# Nanobody mutations at an interface with ATG10

The target was the ubiquitin-like-conjugating enzyme ATG10 from Gibberella zeae.

Target sequence: MSIENFPSLNSEEFTEACHHLDRQYCQAPLGSERARWKLRLCNALCTDFSYGGGFTTYVQIRRPLEFDLDHGDLSLDLDGFSFSDEKGPHVSIAEDKDMLDAEEADEAALIRQRARPEIAMVEYEIHLHPTYRVPCLWFTLRNLPADEPAFDVDTVFRRLVPDEYKAGLRTLGNVGGISADHHPITGVPSFFVHPCLLGDAISKFECDRTNYLMIWLGLVGGCVGLWVPKEMAMQ

Starting nanobody, numbered sequentially along the chain: QLQLVESGGGLVQAGGSMRLSCAASGSPIVPMSGWHRQAPGKQRELVAAIVHFYLKYDDSVKGRFTISRDNTKNTVYLQMNSLKVEDTAVYYCARLVLLPDGSEWYWGQGTQVTVSS

The two are predicted to dock like this:
Amino acid sequence: MSIENFPSLNSEEFTEACHHLDRQYCQAPLGSERARWKLRLCNALCTDFSYGGGFTTYVQIRRPLEFDLDHGDLSLDLDGFSFSDEKGPHVSIAEDKDMLDAEEADEAALIRQRARPEIAMVEYEIHLHPTYRVPCLWFTLRNLPADEPAFDVDTVFRRLVPDEYKAGLRTLGNVGGISADHHPITGVPSFFVHPCLLGDAISKFECDRTNYLMIWLGLVGGCVGLWVPKEMAMQ
Amino acid sequence: QLQLVESGGGLVQAGGSMRLSCAASGSPIVPMSGWHRQAPGKQRELVAAIVHFYLKYDDSVKGRFTISRDNTKNTVYLQMNSLKVEDTAVYYCARLVLLPDGSEWYWGQGTQVTVSS
Repeated sequence: MSIENFPSLNSEEFTEACHHLDRQYCQAPLGSERARWKLRLCNALCTDFSYGGGFTTYVQIRRPLEFDLDHGDLSLDLDGFSFSDEKGPHVSIAEDKDMLDAEEADEAALIRQRARPEIAMVEYEIHLHPTYRVPCLWFTLRNLPADEPAFDVDTVFRRLVPDEYKAGLRTLGNVGGISADHHPITGVPSFFVHPCLLGDAISKFECDRTNYLMIWLGLVGGCVGLWVPKEMAMQ
Repeated sequence: QLQLVESGGGLVQAGGSMRLSCAASGSPIVPMSGWHRQAPGKQRELVAAIVHFYLKYDDSVKGRFTISRDNTKNTVYLQMNSLKVEDTAVYYCARLVLLPDGSEWYWGQGTQVTVSS
């Protein structure tokens, strides 16, 4: 399936690309990594009728922060990092609200929950940029220690950016590098990799709807610690 | 800025093996590395590329050539096995560099690979 105005994607082409990426994830022989590297398709109601209204598709990827950024080395002790709720199909942001639901009438249950270490996480999202018409990588840090602010560019560089990328991304600054704006769905301030970082890099490849996002993730993800699993990328 | 140094070329008999290396110095963002080759009178063509774990090979070398990298040495390799006379060319290391206003390929000076029958 070709892309009509490559490297730009219309909404239908982007949606199809998201489904191809999800299929590659679902079919990959990930083994134990499937518990720690989660990808799911999401839909959101578009409240800005500039794009005709309706639902928009996006991709959500979640992983722990404390693992080696080289996906080939996941030798960390999982007993301290288990995700007890990672088995089912996953289109959901509701677990934040469920955590705020105070079935907390039982203080002993709350104490036991607080005694377990919360695993620091990064949540990436792939959205179609409304103006540039190319994918845009958003990310949010979660479950950081109380003295470490999640919405802070220094935290991002310390926790997320591999050392080899730090100098380059700082030189690019917030134009062409890591930027912040209101999240396209929630409106909450969030980080994203500026679309100008890639420039015309994706145009150097022969992409169609089936491989666009896999190649795009290979180009953009590494600078913010997102590598697709080897078994997923080797197709 | 980015400087690329290739090594490992030379003369080899058909059926033989050779390993090319490309070391880089500098610290721009380099999401893609690869090897191209140019035979006399022909256009430069992609031989192999690596983007994260995604590997791409030209059909003429698939199964015979392997691209790999060592991030600790900032070095990319091309292992060439079962060499044919048709593989004779100047081999260029290439790195795709992201810049604020676009992307550019940075090239090594090239290394001659000659496969004799």

The structures and binding effects described here were computed, so they are plausible estimates rather than measurements.

## CDR1 and CDR3 contacts

Step 1 combined P31I in CDR1 with L96M and L98V in CDR3. Pro31 had rested on target Leu219, Leu96 on target Ala201, and Leu98 on target Leu197 and Leu198. The variant scored below the starting design, which remained the parent sequence. It could not be placed reliably on the target, so contacts offered no explanation.

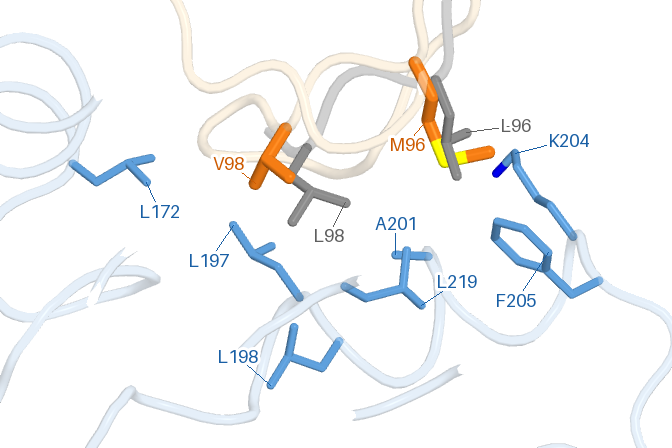
L96M and L98V are shown with old side chains in gray, new ones in orange, and target residues, including Leu197, Leu198 and Ala201, in blue. Here and below, any dashes link polar atoms that lie close in one sampled model; the discussion ignores those that don't recur across predictions.

Step 2 introduced P31L, H52G and S103T. Pro31 had contacted target Leu219, while Ser103 had only grazed target Leu198 and Asp200. His52 in CDR2 had lain against target Trp227 and hydrogen-bonded to the target backbone at Val228. Predicted affinity rose, and this became the parent sequence. Thr103 bonded to target Asp200 through both backbone and side chain and touched target Ala201, while Leu31 kept the proline's contact. Gly52 lost the histidine's interactions, but binder Phe53 took over target Trp227. The new polar anchor may have driven the gain, though it was not tested alone.

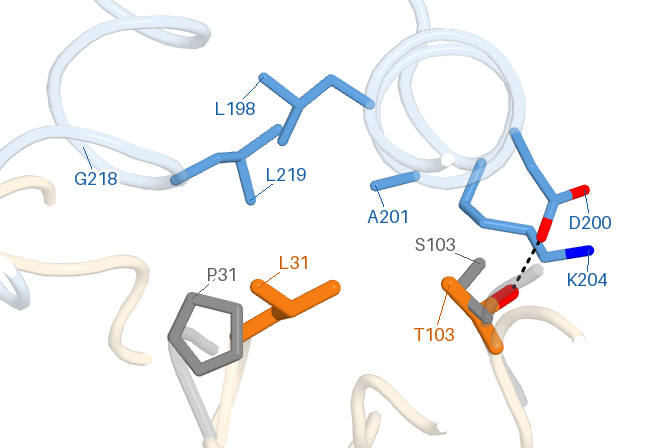
S103T and P31L are shown with target Asp200, Ala201 and Leu219.

Step 3 paired I29V with the reversion T103S. Ile29 had covered target Tyr165, Gly168 and Leu169, and Thr103 had held target Asp200 and Ala201. The pair scored below the parent sequence and was dropped. Ser103 preserved the threonine's contacts and added a hydrogen bond to target Lys204, whereas Val29 no longer reached target Leu169. Lost hydrophobic packing there may have outweighed the gains elsewhere.

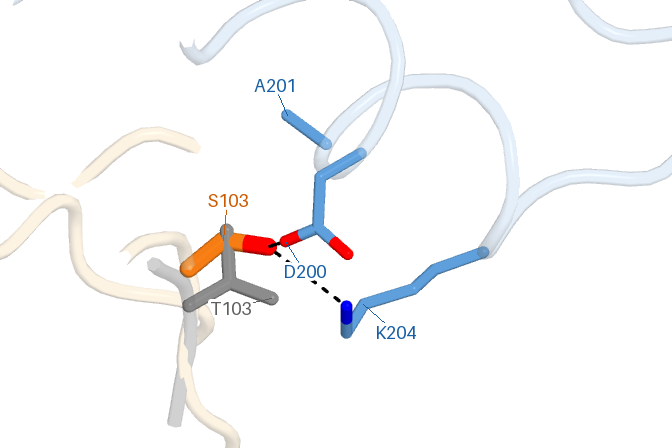
T103S is shown beside target Asp200, Ala201 and Lys204.

Step 4 repeated I29V and T103S, adding V30I and L31N. Val30 had made no steady contact, and Leu31 had touched target Leu219. Predicted affinity rose, and all four mutations were carried forward. In a shifted pose, Ile30 took over target Leu219, while Asn31 bonded to target His71 and met target Trp227. Binder Tyr54 and Lys56 gained hydrogen bonds to target Asn211 and the target Glu206 backbone, respectively. Comparison with step 3 pointed to the two added mutations, perhaps because moving the larger hydrophobic residue to position 30 freed position 31 for polar contacts.

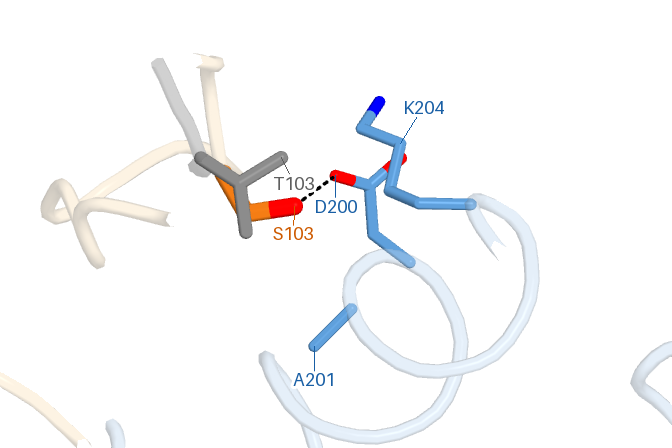
Target Asp200, Ala201 and Lys204 are drawn around T103S.

## The hydrophobic patch around target Phe205 and Leu219

Step 5 made V51S, F53L, S103N and W105I. Val51 had sat among target Phe205, Ile215, Gly218 and Leu219, and Phe53 against target His71 and Lys230. Ser103 had bonded to target Asp200 and Lys204, and Trp105 had covered target Lys204 and Phe205. Predicted affinity fell sharply, and the parent sequence stayed. No dependable pose emerged, but a hydroxyl in the nonpolar patch and the loss of two aromatic side chains were plausible causes.

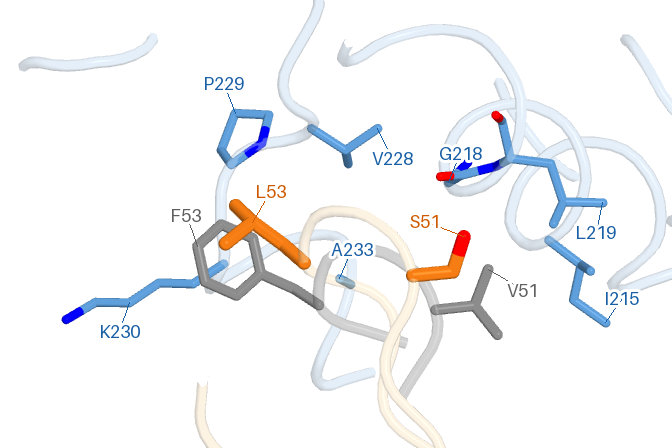
F53L and V51S are shown with target Ile215, Leu219 and Lys230.

In step 6, the mutations were P28H, N31H, Y54H and S103W. Pro28 had brushed target Glu164, and Asn31 and Ser103 had bonded to partners including target His71 and Asp200. Tyr54 had bonded to target Asn211 and leaned on target Met214 and Ile215. The variant scored far below the parent sequence and was discarded. Its placement was uncertain, although tryptophan may have crowded a site that suited small hydroxyl residues, and histidine lacks tyrosine's reach.

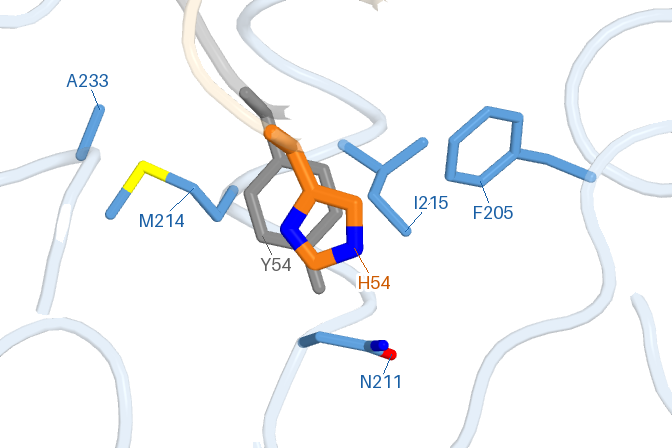
Y54H is shown near target Asn211, Met214 and Ile215.

Step 7 tested V51N, L96D and W105Q. Val51 had occupied the hydrophobic patch, with Leu96 on target Ala201 and Lys204 and Trp105 on target Lys204 and Phe205. A large fall in predicted affinity left the parent sequence in place. The new contacts could not be trusted, but polar or charged groups would probably be costly to bury against this largely nonpolar surface.

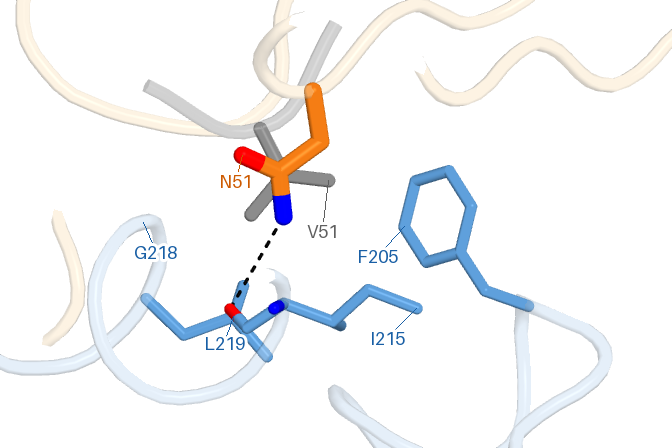
V51N is shown among target Phe205, Ile215, Gly218 and Leu219.

Step 8 enlarged two residues through N31Y and G52Q. Asn31 had engaged target His71 and Trp227, while Gly52 had skimmed target Gly218. The design scored far below the parent sequence and was not kept. With no reliable pose, crowding between the enlarged side chains and the target remained a conjecture.

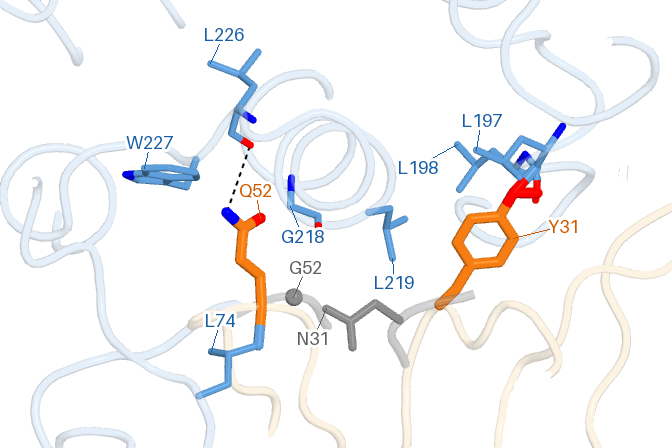
N31Y and G52Q are shown near target Gly218, Leu219 and Trp227, with the old binder laid onto the new pose.

## CDR2 and the neighboring CDR1 edge

Step 9 brought in V51I and F53Y. Val51 had contacted target Phe205, Ile215, Gly218 and Leu219, and Phe53 had touched target His71 and Lys230. This variant scored above the parent sequence and replaced it. Ile51 kept the same partners, and Tyr53 lay against target Trp227 and Lys230. Retaining an aliphatic and an aromatic residue probably allowed a refinement in fit, but their contributions could not be separated.

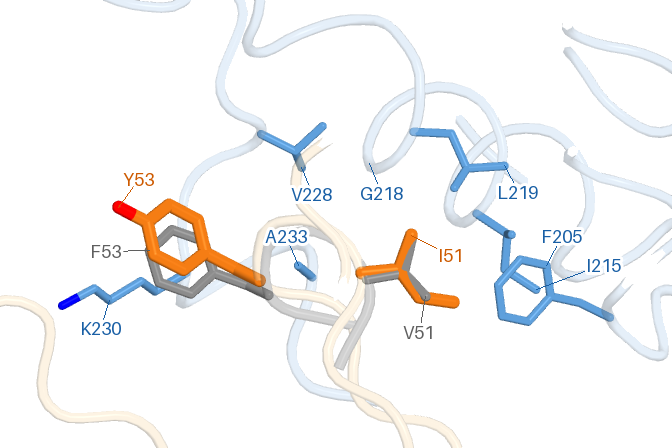
F53Y and V51I are shown with target Phe205, Ile215, Leu219 and Lys230.

Step 10 combined P28A, I30T and G52Q. Ile30 had rested on target Leu219, while Pro28 and Gly52 had made only faint contact with target Tyr165 and Gly218, respectively. Predicted affinity was essentially unchanged, and the parent sequence was retained. The pose moved, and Gln52 bonded to the target backbone at Leu226 and Val228, but Thr30 left target Leu219 and Ala28 had no steady partner. New hydrogen bonds may have offset lost packing. Glutamine was thus tolerable here, suggesting that step 8 had suffered from Tyr31 or from the combination.

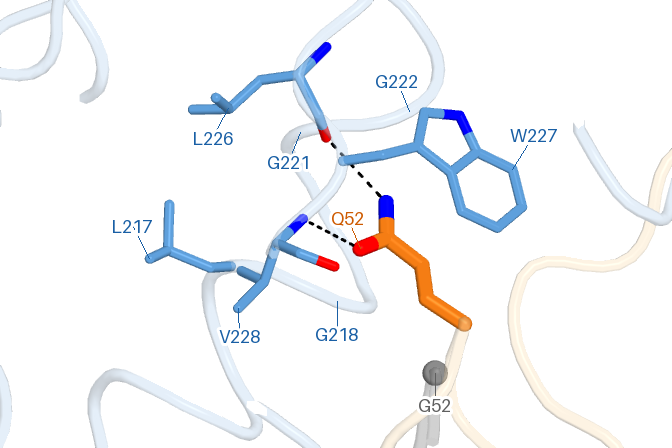
G52Q is shown beside target Gly218, Leu226, Trp227 and Val228.

Step 11 comprised S27K, Y53E, Y54I and K56Y. Ser27 had grazed target Glu164, and the two tyrosines had spanned target Asn211, Met214, Ile215, Trp227 and Lys230. Lys56 had contacted target Phe205 and Glu206. The variant scored slightly below the parent sequence and was set aside. In an altered pose, Glu53 kept target Lys230 but lost target Trp227, Ile54 lacked the bond to target Asn211, and Lys27 found no steady contact. Tyr56 reached target Ile215, perhaps partly replacing the lost aromatic packing.

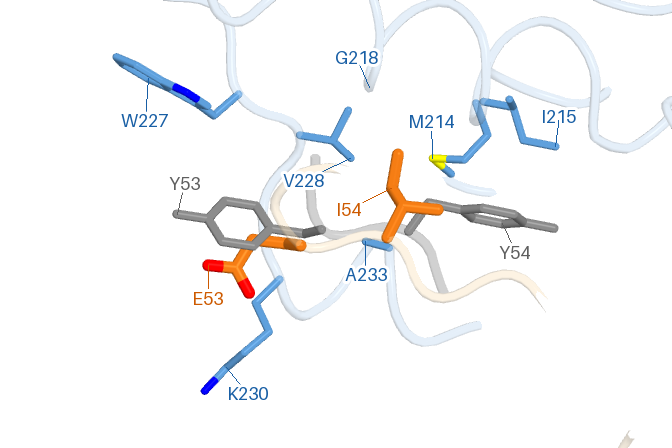
Y53E and Y54I are shown with target Met214, Lys230 and Ala233.

Step 12 paired V29M with Y54I. Val29 had touched target Gly168 and Leu172, and Tyr54 had engaged target Asn211, Met214 and Ile215. Predicted affinity fell steeply, so neither mutation was kept. Met29 had the same partners as valine, but Ile54 retained only target Met214. Binder Ile51 also lost target Ile215, and binder Lys56 lost target Glu206. CDR2 may have loosened without Tyr56 to compensate, although a cost from methionine could not be excluded.

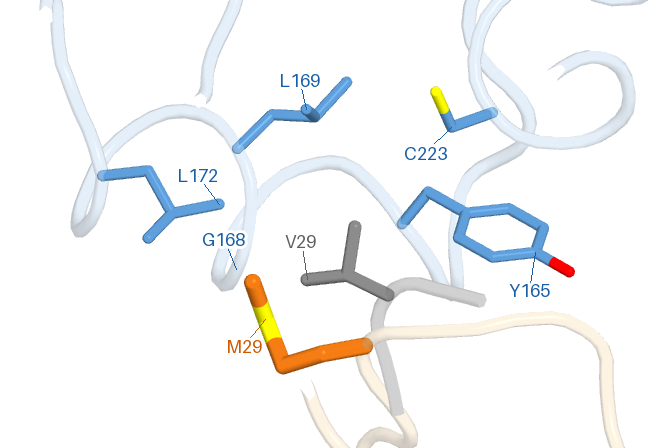
V29M is shown near target Tyr165, Gly168 and Leu172.

## The central contacts and their rim

Step 13 introduced S27N, L96M and G102R. Leu96 had nestled against target Ala201, Lys204 and Phe205. Ser27 had lightly touched target Glu164, as Gly102 had target Leu197 and Asp200. The result scored far below the parent sequence, which stood. Met96 left the leucine's site and only brushed target Leu219, while Asn27 and Arg102 made little or no contact. As the pose shifted, binder Val29 and Ile30 lost their earlier partners. Branched leucine may have fitted best at position 96, consistent with steps 1 and 7, though it was never mutated alone.

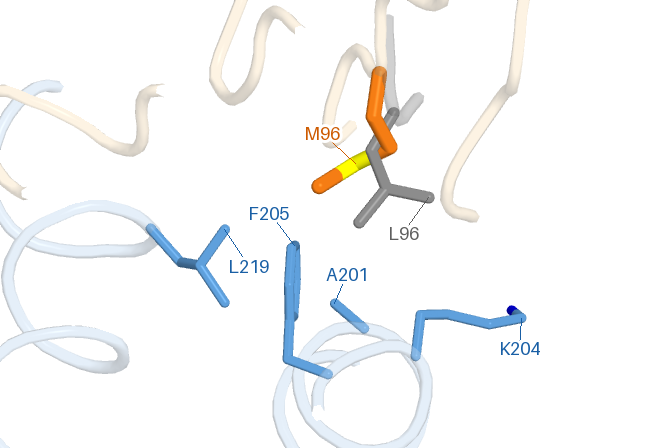
L96M is shown with target Ala201, Lys204, Phe205 and Leu219.

Step 14 made I51V, L55T and L99T. Ile51 had filled the hydrophobic patch, Leu55 had lacked a steady contact, and Leu99 had skimmed target Leu172 and Leu197. Predicted affinity rose, giving a new parent sequence. Val51 kept the same partners, and both threonines made only marginal contact. Binder Asn31 gained a hydrogen bond to target Tyr165 and binder Met32 reached target Lys204, but other contacts disappeared. The contacts did not clearly explain the gain, although smaller polar residues may have suited the rim.

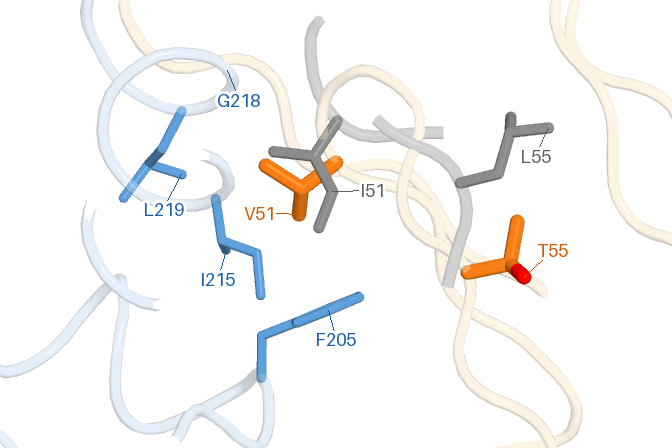
I51V and L55T are shown with target Phe205, Ile215, Gly218 and Leu219.

Step 15 tested P28A alone, at a proline that had scarcely touched target Tyr165. The variant scored above the parent sequence and was adopted. Ala28 settled against target Tyr165 and formed a backbone-to-backbone hydrogen bond with target Glu164. Unlike proline, alanine has a backbone NH and no constraining ring, which probably allowed this fit. These contacts had been absent in step 10, so the benefit appeared to depend on the surrounding sequence.

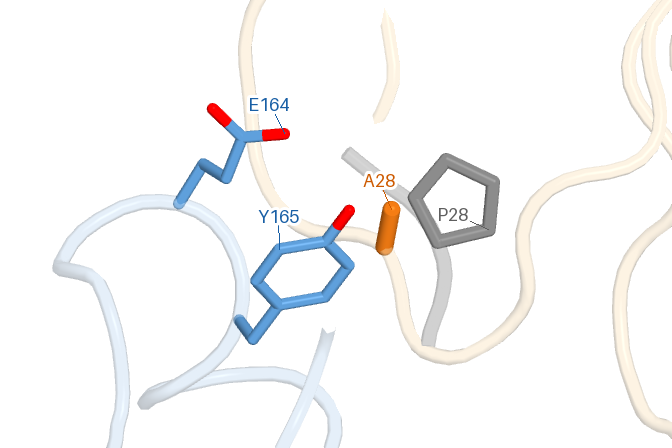
P28A is shown beside target Glu164 and Tyr165.

## The whole interface

The step 15 design was the best overall and scored far above the start, with a confidently predicted interface. It carried P28A, I29V, V30I, P31N, H52G, F53Y, L55T and L99T.

Final sequence: QLQLVESGGGLVQAGGSMRLSCAASGSAVINMSGWHRQAPGKQRELVAAIVGYYTKYDDSVKGRFTISRDNTKNTVYLQMNSLKVEDTAVYYCARLVLTPDGSEWYWGQGTQVTVSS

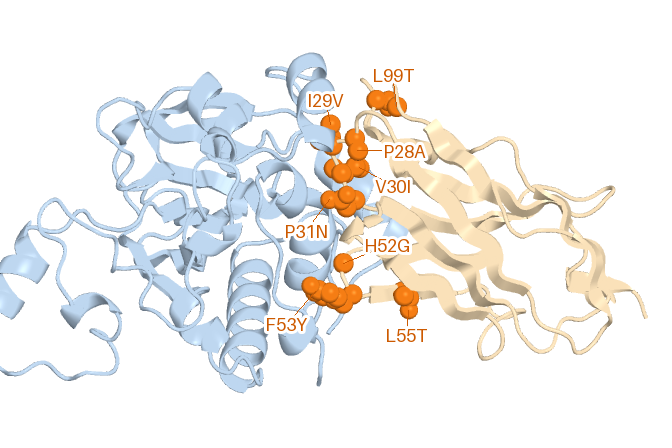
The final complex is shown with the target in pale blue, the binder in pale orange, and side chains that differ from the start as orange spheres.

The predictions favored a hydrophobic center, with binder Val51 or Ile51 on target Phe205, Ile215, Gly218 and Leu219, supported by binder Ile30 and Met32. CDR3 extended this surface, placing Leu96 on target Ala201 and Lys204, and Leu98 on target Leu172 and Leu197. Tyrosines at binder positions 53 and 54 combined packing with hydrogen bonding near target Lys230 and Met214.

Around that center, the predictions favored compact hydrogen-bonding residues: alanine at binder position 28 for the backbone of target Glu164, asparagine at 31 for target Tyr165 and the target Leu219 backbone, and serine or threonine at 103 for target Asp200. They disfavored designs that made binder position 51 polar, replaced Tyr54, Leu96 or Trp105, or put aromatic side chains at 31 or 103. Apart from P28A, these preferences were inferred from mutations made in groups.